# Side-chain changes in a minibinder against a bacterial MoaD/ThiS family protein

The target is a bacterial protein of the MoaD/ThiS family, whose members typically serve as sulfur carriers. Its site combines a largely nonpolar strand surface, neighboring loops and the C-terminal tail, with charged residues along one edge. All structures here are computer-generated, and all effects on binding are predicted from those models rather than measured.

Target sequence: MKITVESLGLPTLSAVIGKRTEIALEAGTVADLVRHLTGRFGPKARQVLLDGDGNLDLTIQVMLNEEGFISRDELPRRLLKEGDHIRFMLLVGGG

Starting binder, 78 residues: GLPHIRASREEVLKILKDKLSKKDLKRLERFLKKNPAGPSNNYPFYNAPLIIVRDKKTGKEYLVVLHGDYYIIYFLED

The predicted pose of the binder on its target:
């Protein structure tokens, strides 16, 4: 399936994966997408997206489509489907 | 992080009404009516009511989030 991934307020991530990128992914969850991105785009993506325990960094908000933010506990349970739009956003700090 | 401002209901409309299509302005007005700002509306961020509306000229997106006594407008990057 193909997922649109957008990086907002995360200039280091945007430099690595692009501001808006189409990602081909086998069936999976939002957490599987995060693992895919860190595996494919390497240490810089990992450093931005993950904390020291390998979980999504607390400062990053994730929005699926326009459905609101996804909580950290929901990431491993929220299934992706063809054409979903995932936004990784830094909404606090920096600005 | 993304640029943002705090805004009352009236300030949200003042800032955005001339930027939005009639359709998105109606969507925003309905959102503000359904989700009024008030002291009892302290949501965890992942549960906060929100709406995305678009600048009719540039396509730039604005994210409006209810945050207790006020809304936050985030100016999403192109």
């Amino acid at each position: 399936m193909k997922i649109t991934v957008e990086s907002l307020g995360l200039p280091t991530l945007s430099a690595v994966i692009g501001k808006r990128t189409e990602i081909a992914l086998e069936a999976g969850t939002v957490a599987d997408l995060v693992r895919h991105l860190t595996g494919r785009f390497g240490p810089k993506a990992r450093q931005v997206l993950l904390d020291g325990d390998g979980n999504l960094d607390l400062t990053i908000q994730v929005m699926l489509n326009e459905e609101g933010f996804i909580s950290r506990d929901e990431l491993p349970r929220r299934l992706l489907k063809e054409g979903d739009h995932i936004r990784f956003m830094l909404l606090v700090g920096g600005g | 992080g993304l640029p943002h401002i705090r805004a009352s209901r009236e300030e949200v409309l003042k800032i955005l009404k001339d930027k939005l299509s009639k359709k998105d302005l109606k969507r925003l007005e309905r959102f503000l009516k359904k989700n009024p700002a008030g002291p009892s509306n302290n949501y965890p961020f992942y549960n906060a009511p929100l709406i995305i509306v678009r600048d009719k000229k540039t396509g730039k997106e604005y994210l409006v989030v209810l945050h207790g006594d006020y809304y936050i407008i985030y100016f999403l990057e192109d």

At the outset, the binder's N-terminal loop lies against target Leu8, Gly9 and Leu91, while its strands and another loop cover target Met63 and Phe69. Each round alters the best binder so far, called the reference. Changes are made together, so their individual effects remain uncertain.

## Round 1

L50F + I52S + Y74E is predicted to be strongly deleterious. In the reference, binder strand residues Leu50 and Ile52 share target Met63, and binder Tyr74 rests on target Leu91. The variant has no reliable pose. Serine and glutamate probably cover these nonpolar side chains poorly, and phenylalanine may crowd target Gly68 and Phe69.

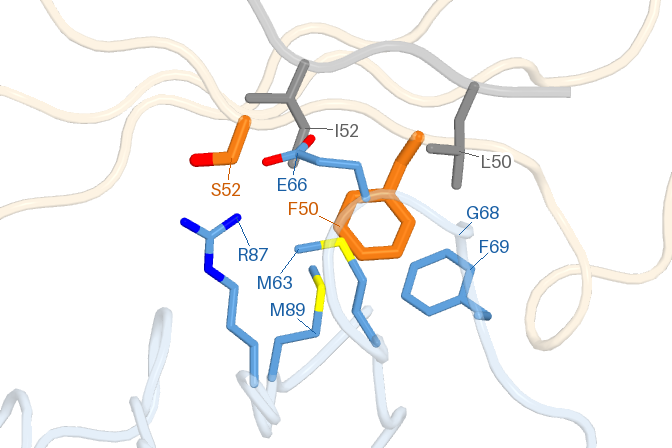
L50F and I52S near target Met63, Glu66, Gly68 and Phe69, with old side chains gray, new ones orange and target residues blue. Only one of the repeated predictions is pictured each time, with dashes for its possible hydrogen bonds; the discussion ignores those that don't recur across predictions.

## Round 2

Y74F + E77D is predicted to strengthen binding and becomes the reference. Binder Phe74 keeps the strand's contact with target Leu91 and adds Val92, plausibly because a ring without a hydroxyl suits this nonpolar patch. Binder Asp77 only grazes target Lys19, whose hydrogen bond shifts from the backbone of binder residue 77 to that of Leu76. Binder Leu2 gains a backbone hydrogen bond with target Leu91, while binder Leu63 leaves target Met63.

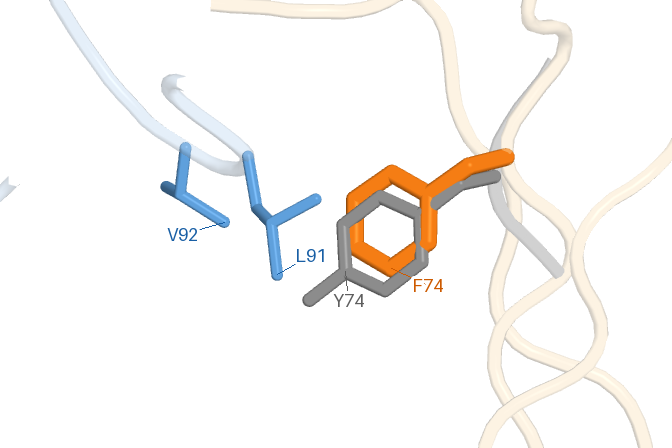
Y74F beside target Leu91 and Val92.

## Round 3

With G1P + L2H + R54K, predicted affinity decreases sharply. The reference's Gly1 and Leu2 form backbone hydrogen bonds with target Gly9 and the tail, Leu2 covers target Leu8, and binder Arg54 pairs with target Glu66. The model cannot place the variant with confidence. Proline may distort the backbone pairing, histidine is more polar than leucine, and lysine has less reach than arginine.

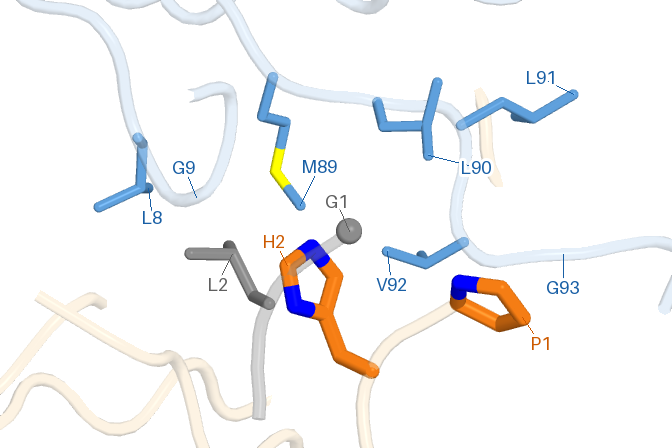
L2H and G1P near target Leu8, Gly9, Leu90 and Leu91.

## Round 4

G1S + F45L + V65I is computed to be favorable and is carried forward. Binder Ser1 keeps the backbone bond to target Gly9 and trades the one to Gly93 for packing against Leu90 and Val92. Binder strand residue Ile65 reaches target Phe69, where the shorter valine has no steady contact. These gains may outweigh the losses: binder Leu45 only brushes target Phe69 and Val92, whereas Phe45 packs on Phe69 and Leu91, and binder Leu2 loses its backbone bond to target Leu91.

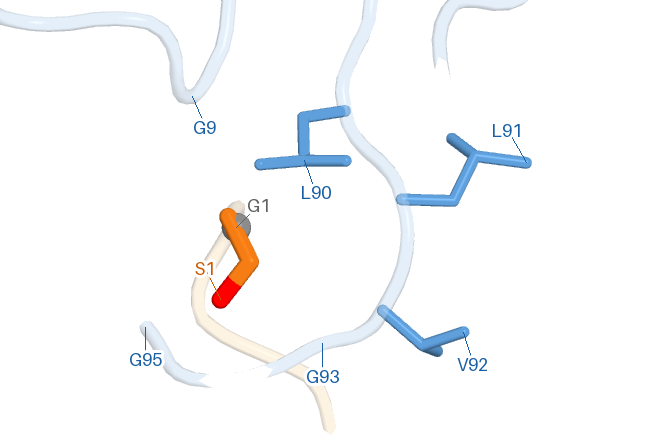
G1S beside target Gly9, Leu90, Val92 and Gly93.

## Round 5

Y46F + I52H makes the design much less likely to bind, by the model, and leaves its pose uncertain. Binder Tyr46, in a loop, has only marginal contact with target Gln61 and Phe69, whereas binder Ile52 sits against target Met63 and Glu66. A polar ring at the more closely packed position is a plausible cause.

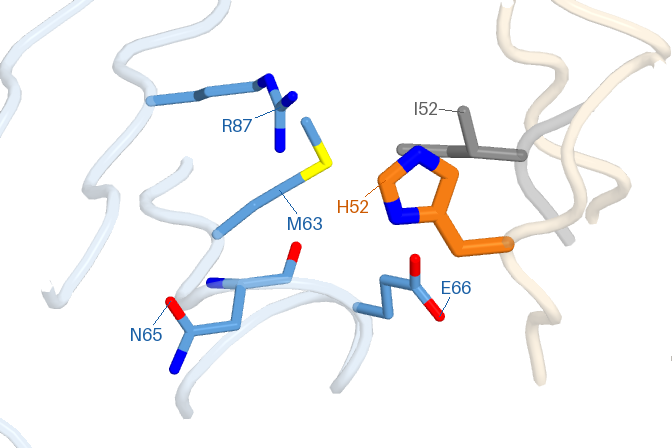
I52H near target Met63, Asn65, Glu66 and Arg87.

## Round 6

E61D + I65F is computed to be highly unfavorable. Binder Glu61 forms a salt bridge from its strand to target Arg87, despite the nearby acidic Glu6 and Glu66. No dependable pose emerges for the variant. Aspartate may be too short to preserve that bridge, and phenylalanine may not fit where binder Ile65 meets target Phe69.

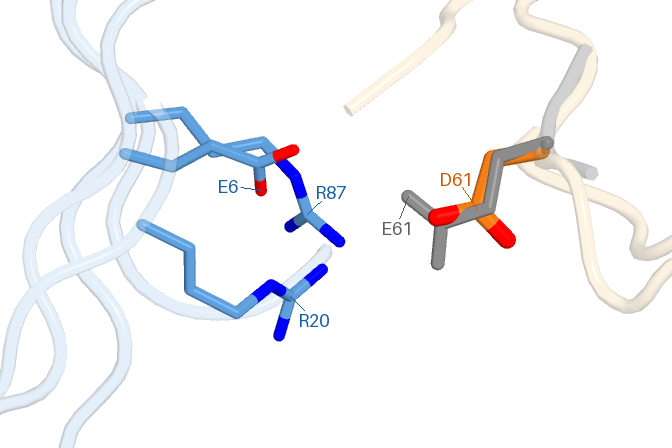
E61D near target Glu6, Arg20 and Arg87, with the variant laid onto the reference pose.

## Round 7

H4Y + R54K + E61Q is predicted to weaken binding greatly, and its placement is unresolved. Binder strand residue His4 barely reaches target Leu91 and Val92. The other changes affect the salt bridges to target Glu66 and Arg87. Glutamine removes the charge that pairs with Arg87, which may matter more than relieving repulsion from the target's glutamates.

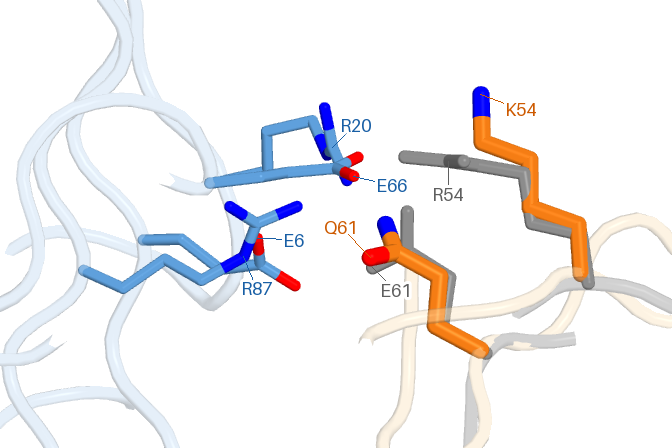
E61Q and R54K near target Glu6, Glu66 and Arg87, with the variant laid onto the reference pose.

## Round 8

For Y46L + E61K + L76Y, predicted affinity decreases steeply. The variant lacks a trustworthy pose, but lysine would put a positive charge opposite target Arg87. Tyrosine may also be a poor shape for the spot where binder strand residue Leu76 meets target Leu8. Binder Tyr46 has little contact to lose.

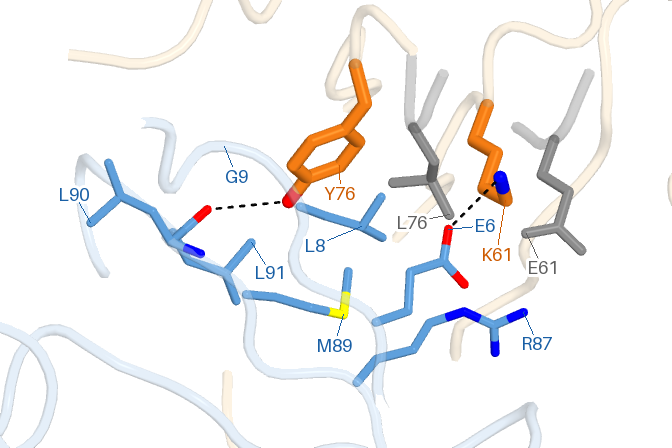
L76Y and E61K near target Glu6, Leu8 and Arg87.

## Round 9

I52L + R54Y is predicted to be markedly deleterious. Binder Leu52 still touches target Glu66 but loses Met63. Binder Tyr54 packs against and hydrogen-bonds to target Glu66, replacing the salt bridge, and binder Leu76 loses its backbone bond to target Lys19. A neutral hydrogen bond may be a poor substitute for the charge pair.

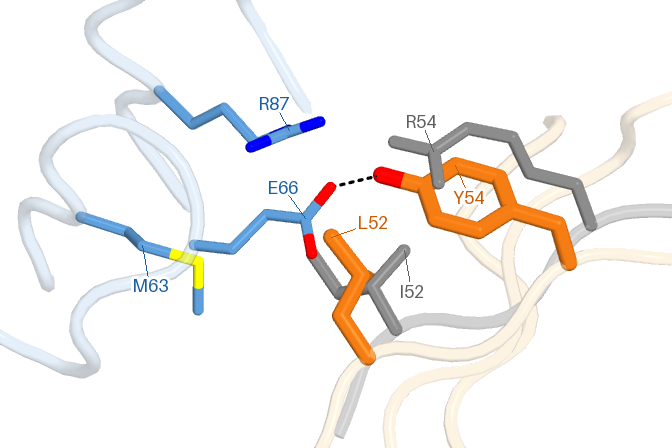
I52L and R54Y beside target Met63, Glu66 and Arg87.

## Round 10

F74H + L76A is computed to be very unfavorable, with no well-defined pose. In the reference, binder Phe74 covers target Leu91 and Val92, and binder Leu76 covers target Leu8. A more polar ring and a lone methyl group would probably leave this patch poorly buried.

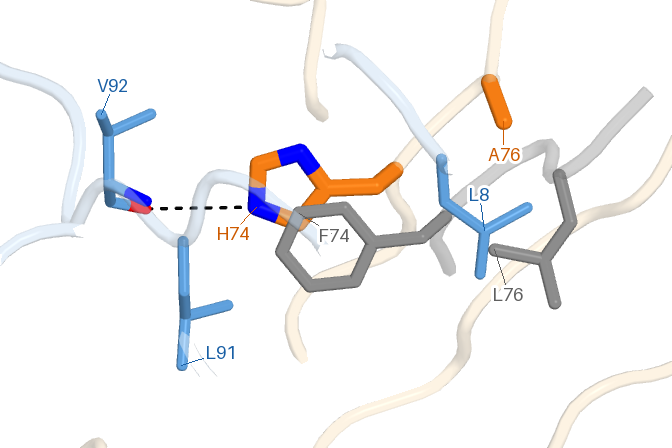
F74H and L76A near target Leu8, Leu91 and Val92.

## Round 11

S1N + I52L + I65F is predicted to weaken binding substantially. Binder Asn1 only skims target Gly9, Leu90 and Val92, and binder Leu2 loses its backbone bond to target Leu90. Binder Leu52 leaves target Met63 and barely meets Glu66 and Arg87, while binder Phe65 fails to hold target Phe69. The interface appears to loosen throughout, despite the added bulk.

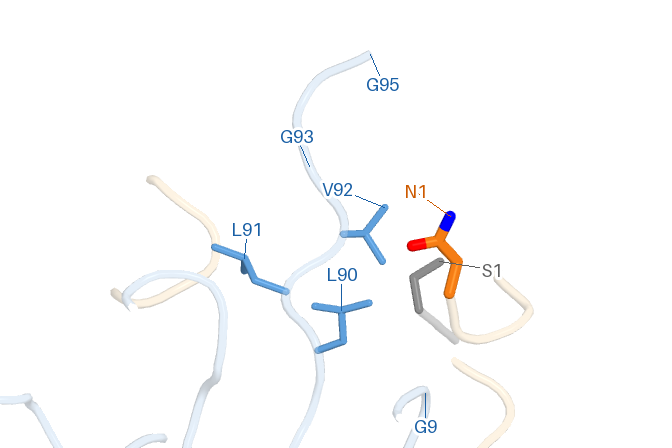
S1N beside target Gly9, Leu90 and Val92.

## Round 12

Y46W + L50I is predicted to be beneficial and becomes the reference. Binder Trp46 packs against target Ser71, in place of tyrosine's marginal contacts, and binder Ile50 retains target Met63, Gly68 and Phe69. Nearby, binder Leu45 settles onto target Gln61 and Phe69, and binder Leu63 regains target Met63. This repacking may outweigh the contacts lost between binder Ile52 and target Met63 and between binder Phe74 and target Val92.

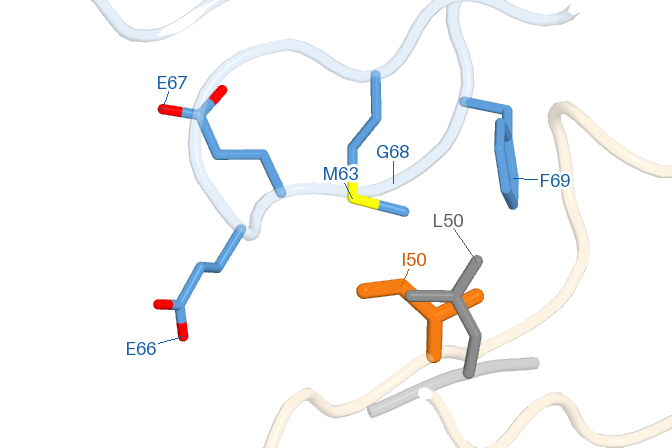
L50I beside target Met63, Gly68 and Phe69.

## Round 13

With L63Q + F74M + L76Q, the design is far less likely to bind, by the model. Binder strand residue Leu63 packs on target Met63 and Phe69, Phe74 on target Leu91, and Leu76 on target Leu8. The variant cannot be positioned reliably. Its glutamines would bring polar amides to nonpolar surfaces, and methionine lacks phenylalanine's flat face.

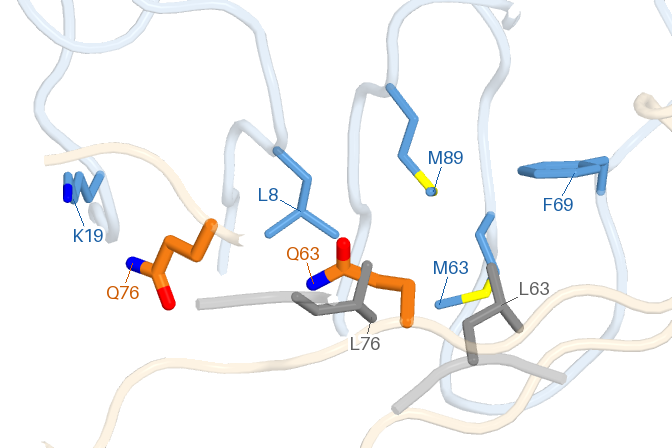
L63Q and L76Q near target Leu8, Met63 and Phe69.

## Round 14

E61R + F74H is predicted to be severely deleterious. Binder Arg61 finds a salt bridge with target Glu6, but gives up the one with Arg87 and lies close to the like charges of Arg20 and Arg87. Binder His74 keeps contact with target Leu91. Elsewhere, binder Leu2, Arg27 and Leu45 lose their links to target Leu90, Glu66 and Phe69, respectively. The new charge pair apparently does not compensate.

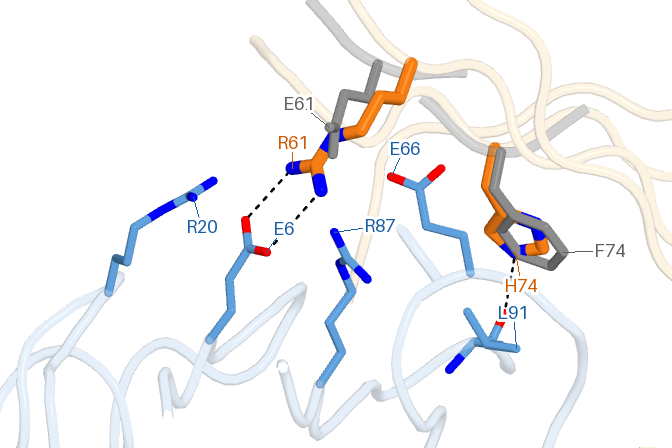
E61R and F74H near target Glu6, Arg20, Arg87 and Leu91.

## Round 15

S1E + W46F + I52G is computed to be strongly unfavorable and yields no convincing pose. Glutamate may be too large where binder Ser1 nestles against target Leu90 and Val92 and hydrogen-bonds to the Gly93 backbone. Phenylalanine may not reach target Ser71 as tryptophan does, and glycine removes the side chain that rests on target Glu66.

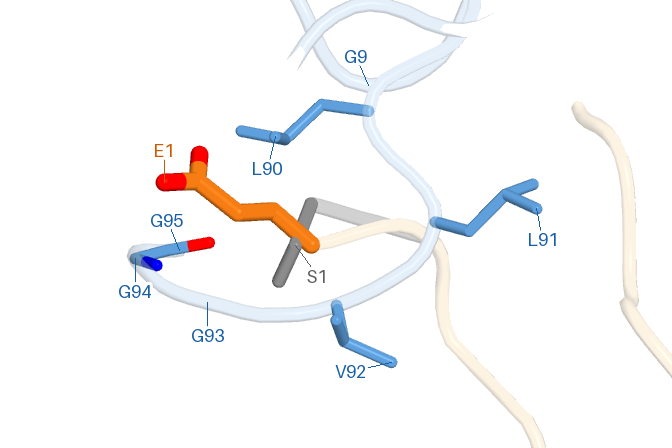
S1E near target Gly9, Leu90, Val92 and Gly93, with the variant laid onto the reference pose.

## Round 16

With I52F + L76I, predicted affinity decreases, though less than in the preceding round. Binder Phe52 keeps target Glu66 and adds Met63 and Arg87, while binder Ile76 retains target Leu8. However, binder Arg27 loses its salt bridge to target Glu66, and binder Leu63 leaves target Phe69. The larger ring may gain its contacts at its neighbors' expense.

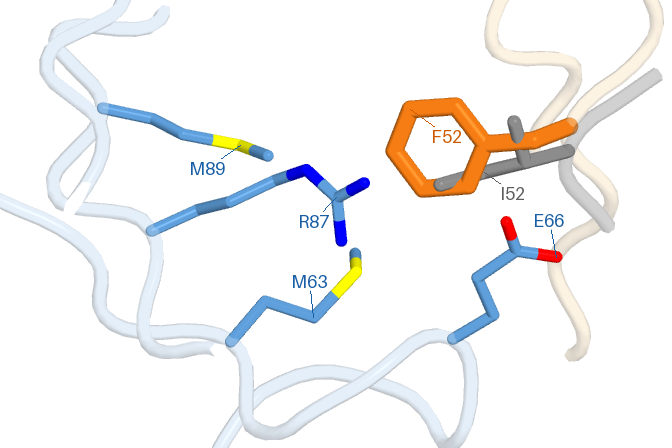
I52F beside target Met63, Glu66, Arg87 and Met89.

## Final design

The best design is the reference from round 12, carrying G1S + F45L + Y46W + L50I + V65I + Y74F + E77D. Its interface is modelled with confidence, and it is predicted to bind far more strongly than the starting binder.

Final sequence: SLPHIRASREEVLKILKDKLSKKDLKRLERFLKKNPAGPSNNYPLWNAPIIIVRDKKTGKEYLVILHGDYYIIFFLDD

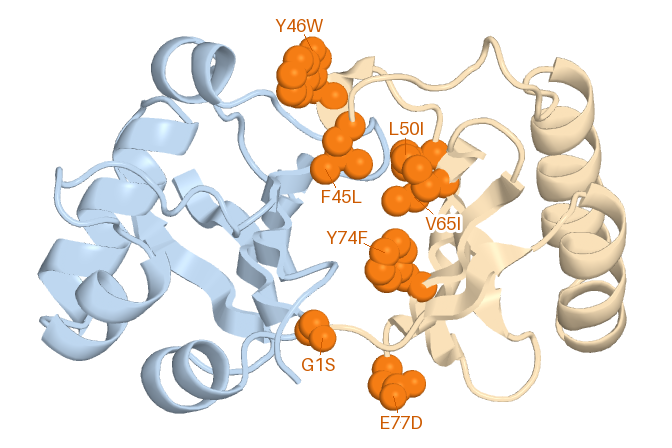
The final complex, with the target pale blue, the binder pale orange and side chains that differ from the start as orange spheres.

## What the target wants

The predictions favor nonpolar cover on two target patches. Around target Met63 and Phe69, binder Leu45, Ile50, Leu63 and Ile65 supply aliphatic side chains, with binder Trp46 extending to target Ser71. At target Leu8 and Leu91, the favored binder residues are Leu2, Phe74 and Leu76. A small residue at binder position 1, preferably serine, accompanies backbone pairing with target Gly9 and Leu90.

Along the charged edge, the predictions favor binder Arg27 and Arg54 opposite target Glu66, Ile52 packed beside that glutamate, and Glu61 opposite target Arg87. They disfavor combinations that put polar residues on the nonpolar patches, place phenylalanine at binder position 50 or 65, or replace Ile52, Arg54 or Glu61, even conservatively. Since no change is tested alone, these preferences remain inferences.